Design review of a minibinder against a Dolichocephalovirinae major capsid protein

The target was the major capsid protein from Dolichocephalovirinae, or possibly one domain of it. The site was a largely hydrophobic face of beta strands, together with the loops beside it.

Target sequence: MESAVRHQYDALLALQAIGSAAVTATAVGSNKISLQRLTAGRGDLNGRYGQGAFDVVVYVSALDATSGNETYELQFVTYDAAGANETVIEKATITSAQVGEVLEFKFQPITIAKLDADAAQFGVKMVLAGTTPSVTYYAFASQDTH

Starting binder, 65 residues: GSNLRPGNLTQAEFLRMLRKMADKGAHPKMALNMIDEMVAEHPEWDTPEMKEARAYILEKIREVQ

This is the structural model for those sequences.
């Protein structure tokens, strides 16, 4: 597998790229990825069959909890083909307990379609509140099925 | 690019993240791609520790085939 091909796939599958700055205000991640791409079968011969499921793997590198009133809600969001009309399809609370940990979230096309019939793009959004919140996280879509 | 520079992320933390990704969610191909991208952009990160992690992840890939 060529280096250039690996770099393309990594860049296209990042939702919040490694090296992204600490997030200090509510924001969508660095990239949105086409749902058509995420839910397509990979076509390998080792049993990747046509459910089109994918995972999102999240790593929390750092999180400010010093004031004691900070909240961090990681939202999984969809948009229509124009990148508009955001719908939250899943969410999770991130606290200092998750710093240094890898989190895994699983998604199925049928579940997404029930929540947003016009979904065409998928992203992550970090919703922050409290006094001077700050969180550094990375998030990647994975089509490694098991 | 320069946006692959990890800021405050040390190599040790990067390697811990990769091992957890490969073990917890069985995402060894994604972890391998992240190593190769990081080394391509930051060749100084191609250390013995990175090579050991890469070998570990390749073994995980073989185990799921």
């Amino acid at each position: 597998m060529e280096s250039a091909v690996r770099h393309q796939y990594d860049a296209l599958l990042a939702l919040q790229a490694i090296g992204s700055a600490a997030v200090t205000a509510t924001a969508v991640g660095s990239n949105k990825i086409s749902l058509q791409r995420l839910t397509a079968g990979r076509g390998d011969l080792n049993g990747r069959y046509g459910q089109g499921a994918f995972d999102v793997v999240v790593y929390v590198s750092a999180l400010d909890a010093t004031s004691g009133n900070e909240t961090y809600e990681l939202q999984f969001v969809t948009y229509d083909a124009a990148g508009a009309n955001e719908t939250v399809i899943e969410k999770a609370t991130i606290t200092s307990a998750q710093v240094g940990e890898v989190l895994e979230f699983k998604f199925q096309p049928i579940t997404i379609a029930k929540l947003d019939a016009d979904a065409a793009q998928f992203g992550v959004k970090m919703v922050l509140a409290g006094t001077t919140p700050s969180v550094t996280y990375y998030a990647f879509a994975s089509q490694d099925t098991h | 690019g320069s946006n692959l520079r990890p800021g405050n992320l040390t190599q040790a933390e990067f390697l811990r993240m990769l091992r957890k990704m490969a073990d917890k969610g069985a995402h060894p191909k994604m972890a391998l791609n992240m190593i190769d991208e990081m080394v391509a952009e930051h060749p100084e990160w191609d250390t013995p520790e990175m090579k050991e992690a890469r070998a570990y992840i390749l073994e995980k890939i073989r185990e799921v085939q």

All structures and binding effects described here were predicted by computation, and none was measured.

At the start, binder L4, L9, F14 and M38 gathered around target loop residue I18. Along the binder's first helix, E13 hydrogen-bonded to target Y59 and S61, M17 lay against Y59, K20 formed a salt bridge with target E101, and M21 covered target V57 and V102. The second helix set H27, M30 and M34 on a target patch that included V57, F140 and S142. Each round made swaps in the parent sequence, meaning the best binder so far, and was compared with it.

Round 1 tried L4K/G25S/E37T and ranked about level with the parent sequence. Binder position 4 let go of target I18, and position 25 lost its backbone hydrogen bond to target H146. The pose shifted, with binder T37 reaching target L12 and binder M34 reaching I18. Gains may have offset losses, and the swaps were not kept.

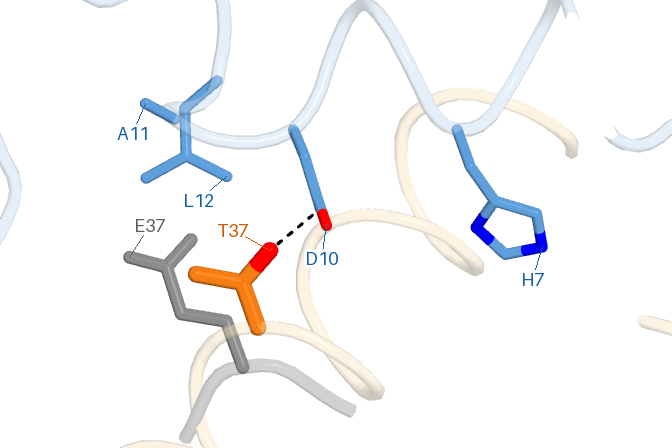
E37T is shown near target H7, D10, A11 and L12, with the old side chain gray, the new one orange and the target residues blue. Only one of the repeated predictions is pictured each time, with dashes for its possible hydrogen bonds; some don't hold up in repeat predictions, and the text doesn't count them.

K29Y alone, in round 2, left the ranking essentially unchanged. The lysine's packing and backbone hydrogen bond at target D144 gave way to tyrosine packing on target V5 and Y9. Binder H27 and N33 gained hydrogen bonds to target E104 and the Y9 backbone, respectively. The trade appeared even, and the parent sequence stayed.

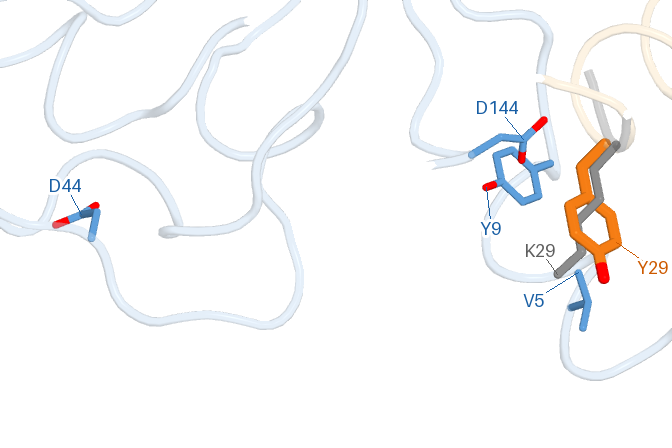
K29Y is shown with target V5, Y9, D44 and D144.

Round 3, E13N/M21R/Q65R, came out far behind in the prediction. The variant could not be placed reliably, so only the old contacts offered clues. Asparagine may have been too short for the bonds E13 made to target Y59 and S61, and R21 would have brought a charge to the nonpolar target V57 and V102. Binder Q65 had made no lasting contact.

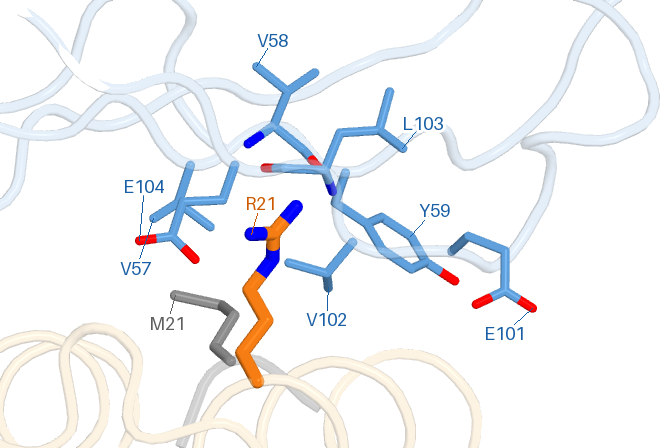
M21R is laid onto the earlier design's pose, near target V57, Y59, V102 and E104.

With M21G/P28D/K29E, round 4 ranked far lower and gave no dependable pose. Glycine removed the side chain that had covered target V57 and V102, and it also tends to destabilize helices. The other swaps put acids near target D144, where repulsion was plausible. Any of these could have contributed.

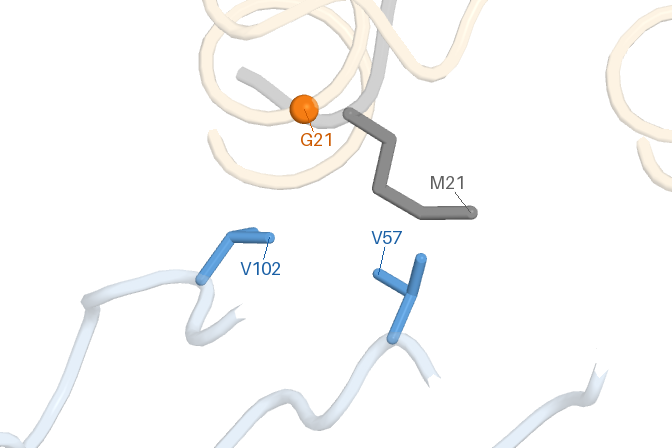
M21G is laid onto the earlier design's pose, beside target V57 and V102.

Round 5 made the single swap L9I, which came out ahead and entered the parent sequence. This binder loop position still packed on target I18 and Y138 and now also met target G19. Neighbouring binder N8 gained a hydrogen bond to the G19 backbone and binder M34 reached I18, although binder K20 lost its bond to the target G100 backbone. Isoleucine branches closer to the main chain than leucine does, which may have settled the two loops against each other.

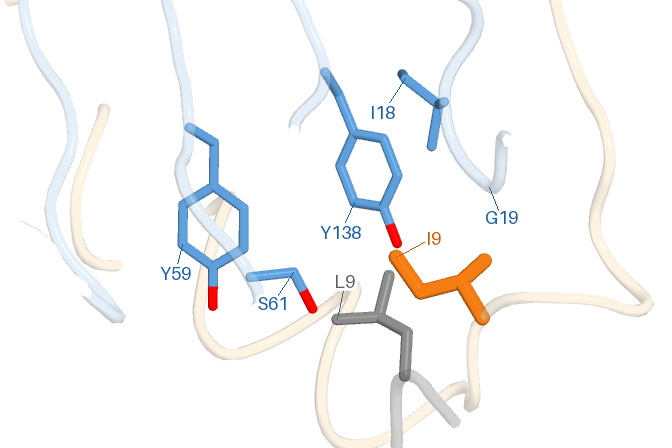
L9I is shown with target I18, G19, Y59, S61 and Y138.

R5N/H27F/E37D, in round 6, ranked about the same as the new parent sequence. Binder H27 had hydrogen-bonded to target S142 and packed on D55, V57 and S142, whereas phenylalanine lay on target V57 and E104. Binder position 5 lost its backbone bond to target I18, binder K29 and M30 released target D144, and D37 only grazed target Y9. Those lost contacts seemed replaceable, but nothing was carried forward.

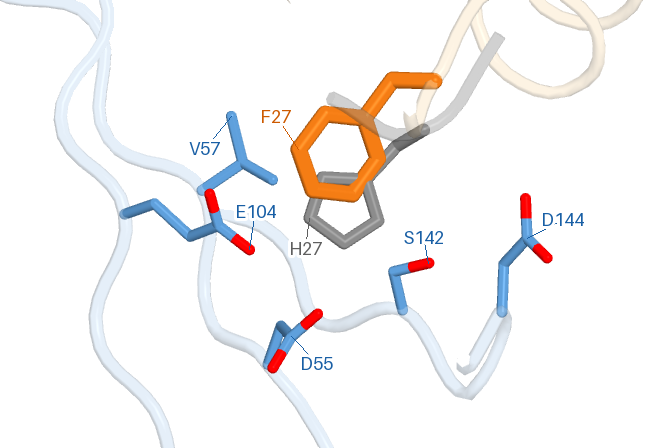
H27F is shown with target D55, V57, E104, S142 and D144.

Round 7 tested H27L by itself, and the prediction was a tie. Like phenylalanine, leucine rested on target V57 and E104, while the bond to target S142 and the neighbours' contacts with target D144 disappeared. Nonpolar packing could apparently stand in for that polar network without improving on it, so the parent sequence stood.

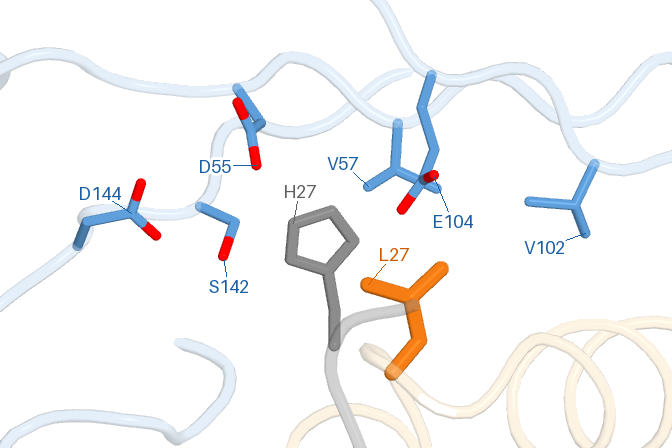
H27L is shown with target D55, V57, V102, E104, S142 and D144.

In round 8, R5E/K29Y/E37M came out neither ahead nor behind and was set aside. Binder Y29 again left target D144 for V5 and Y9, and binder M37 found target L12. Against this, E5 lost the arginine's packing on target G19 and its backbone bond to I18, which may have cancelled the added hydrophobic contact.

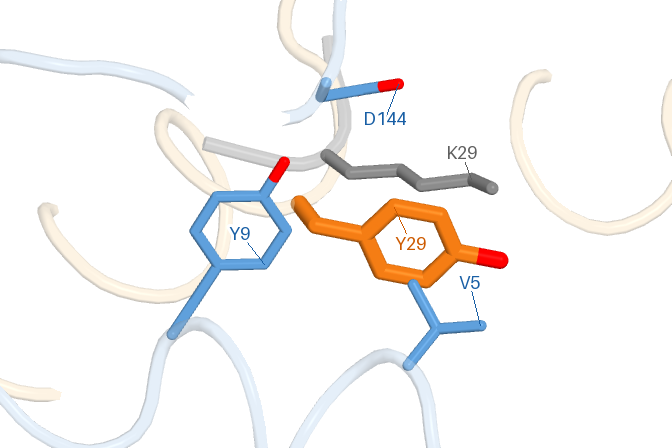
K29Y is shown with target V5, Y9 and D144.

Round 9 combined A26H/P28A/K29Y, ranked higher and became the parent sequence. In the loop before the binder's second helix, A26 had only brushed target E104, while histidine packed against and hydrogen-bonded to both E104 and target H146. Neither A28 nor Y29 held a steady contact, and binder M30 lost its hold on target V57 and D144. A longer side chain able to donate a hydrogen bond would suit that glutamate, but no variant isolated A26H, and replacing the proline could also have mattered.

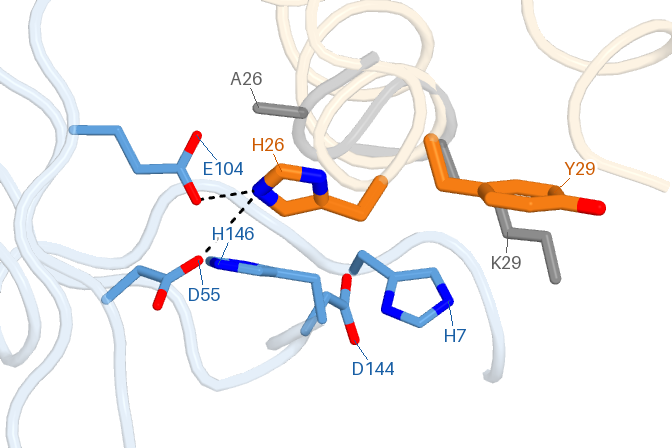
A26H and K29Y are shown with target H7, D55, E104, D144 and H146, with the old binder laid onto the new pose.

H27L/I35L/V64I came out ahead in round 10, and all three swaps were carried forward. Binder position 27 gave up hydrogen bonds to target D55 and S142 and packed on target H7, V57 and E104. Binder positions 35 and 64, in the second and third helices, had no steady target contact before or after. Since H27L alone had tied earlier, the gain may have depended on its new neighbours or on changes within the binder's own fold.

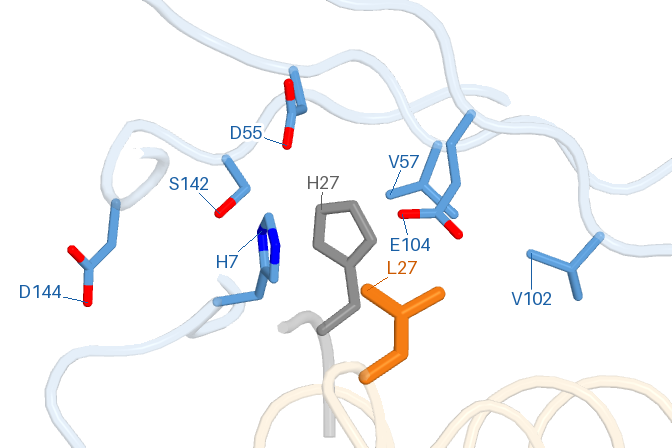
H27L is shown with target H7, D55, V57, E104 and S142.

Round 11 introduced H26S/N33E/E63K, with no real change in rank or replacement of the parent sequence. Serine lost the histidine's packing on target H7 and E104 and its hydrogen bond to E104. Binder E33 merely skimmed target A11, and K63 stayed clear of the target. The histidine's contacts therefore looked dispensable in this background.

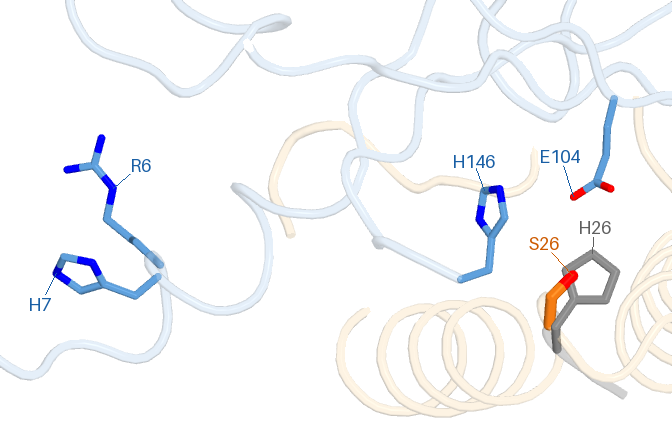
H26S is shown with target R6, H7, E104 and H146.

The lone swap of round 12, M21H, ranked far lower. Methionine had packed on target V102 and F140, whereas histidine sat on Y59 and V102. Binder M30 also lost target F140, and binder E13 stopped packing on Y59. New contacts between binder R5 and the target's I18 loop did not compensate. A rigid, polar ring was probably a poor match for a hydrophobic surface that had accommodated a flexible, nonpolar chain.

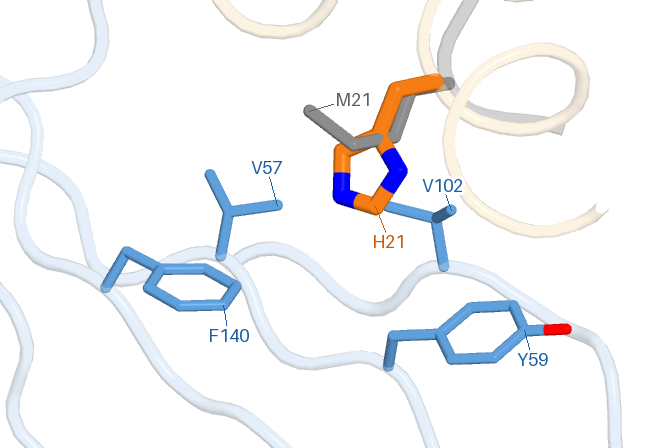
M21H is shown with target V57, Y59, V102 and F140.

Round 13, R5L/L27T/N33Y, came out behind. Binder Y33 spread over target D10, A11 and L12, and binder L5 packed on target A17 and G19. Threonine at 27, however, scarcely reached target V57 and E104, and binder N8 lost its main-chain pairing with G19. A small, polar residue with little liking for helices may have cost more at 27 than the added loop contacts returned, though the swaps were not separated.

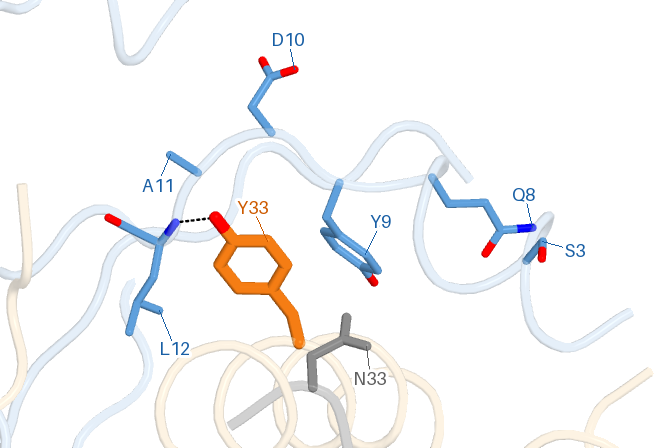
N33Y is shown with target S3, Q8, Y9, D10, A11 and L12.

E37D, in round 14, made no appreciable difference and was not adopted. Both acids only grazed target Y9 from the binder's second helix, as expected of a peripheral position. Binder L4 lost its packing on target I18 without an evident penalty.

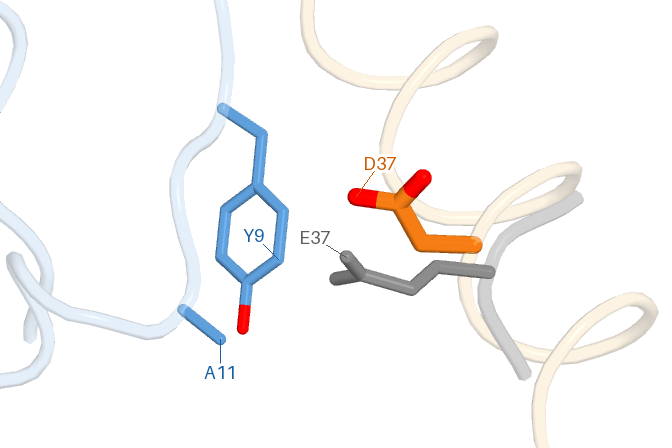
E37D is shown with target Y9 and A11.

Round 15 tried L4F/R5G/M21L and finished level, leaving the parent sequence in place. Binder F4 did not keep the leucine's contacts with target Y9 and I18, and G5 made no steady contact. Leucine at 21 held target V102 but not F140. Set beside the arginine, glycine and histidine variants, this suggested that position 21 needed aliphatic bulk more than methionine specifically.

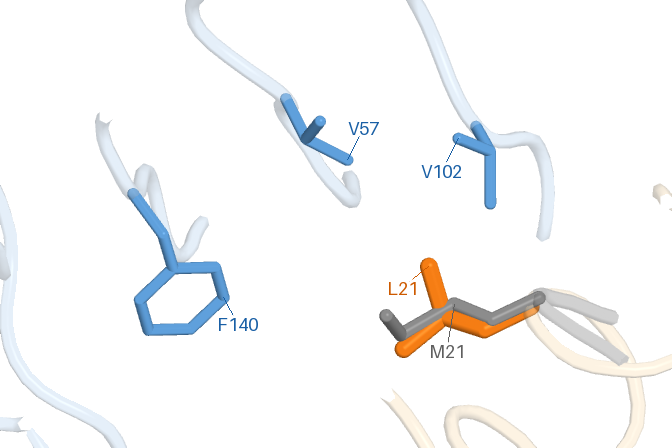
M21L is shown with target V57, V102 and F140.

R5Y/M17E/M34Y put round 16 far behind in the prediction, with no trustworthy pose. Binder M17 had packed on target I18 and Y59, and binder M34 on target Y9, I18 and F140, while R5 had been marginal. Burying a charge at 17 was a likely cost, and the stiffer, larger tyrosine at 34 may have added to it.

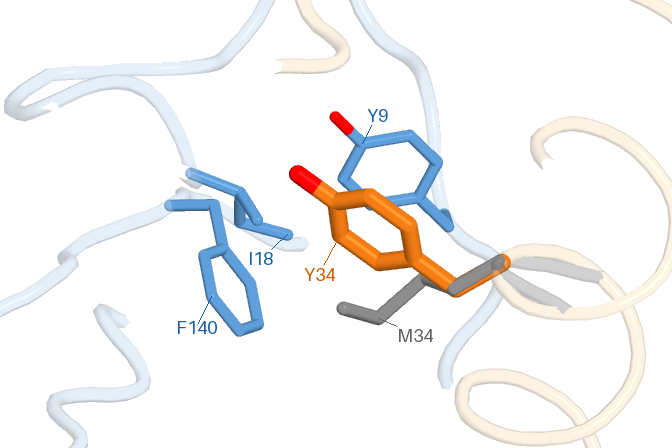
M34Y is laid onto the earlier design's pose, beside target Y9, I18 and F140.

In round 17, R5Y/E37A/M50S ranked on a par with the parent sequence and was not kept. The pose shifted, but binder Y5 only brushed target I18, and A37 and S50 had no lasting target contact. None of these positions had been firmly engaged beforehand, which probably explained the tolerance.

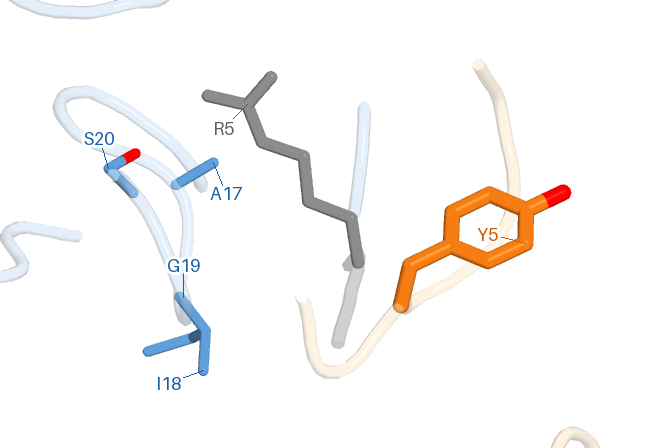
R5Y is shown with target A17, I18, G19 and S20.

Round 18 used N3Y/N8S/R16I and ranked lower. Binder position 3 lost its packing on target A11. Serine at 8 kept the hydrogen bonds to target G19 and added one to the S20 backbone, but no longer packed on target A21. Position 16 hardly met target Y59 in either form. The lost loop packing may have mattered, but the contacts did not clearly explain the drop.

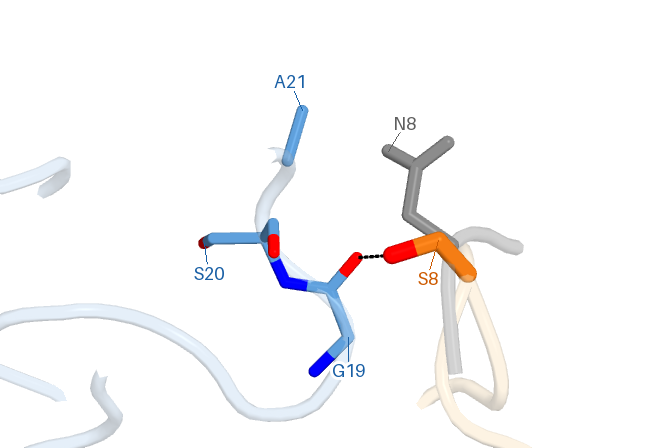
N8S is shown with target G19, S20 and A21.

N3Y/E13T/M34Y came out behind in round 19. This time binder Y3 packed on target A11 and A14 and made a backbone bond to I18. Threonine at 13 lost the glutamate's hydrogen bonds to target Y59 and S61, while binder Y34 kept target I18 and F140 but lost Y9. Shortening position 13 was a plausible cause, consistent with round 3, although M34Y could have shared the blame.

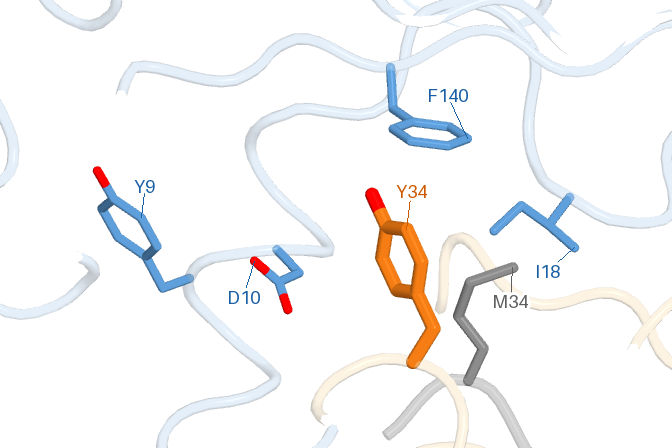
M34Y is shown with target Y9, D10, I18 and F140.

The best design overall was the one from round 10, carrying L9I/A26H/H27L/P28A/K29Y/I35L/V64I. It ranked far higher than the start, and its interface was predicted with confidence.

Final binder: GSNLRPGNITQAEFLRMLRKMADKGHLAYMALNMLDEMVAEHPEWDTPEMKEARAYILEKIREIQ

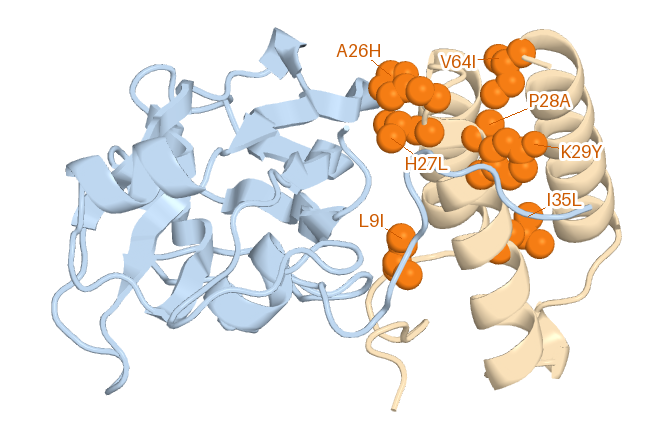
The whole final complex is shown with the target pale blue, the binder pale orange and the side chains that differ from the start as orange spheres.

The predictions favored a hydrophobic centre, with binder F14, M17, M21, M30 and M34 covering target Y9, I18, V57, Y59, V102 and F140. The evidence was clearest at position 21, where methionine or leucine served. In the binder's opening loop, isoleucine was preferred to leucine at 9, beside an N8 that paired with the target G19 backbone. At the edges, the favored design kept a long hydrogen-bond acceptor, E13, on target Y59 and S61, a basic K20 by target E101, and a nonpolar L27 on target H7, V57 and E104. Its H26 suited E104 but appeared replaceable.

The predictions argued against a polar, charged or missing side chain at binder position 21, though only histidine was tested alone. From combined swaps, they also cautioned against an acid at 17, short residues at 13, threonine at 27 and tyrosine at 34. Binder positions 4, 5 and 37 tolerated varied chemistry, and extra contacts around target L12 never came with a higher rank.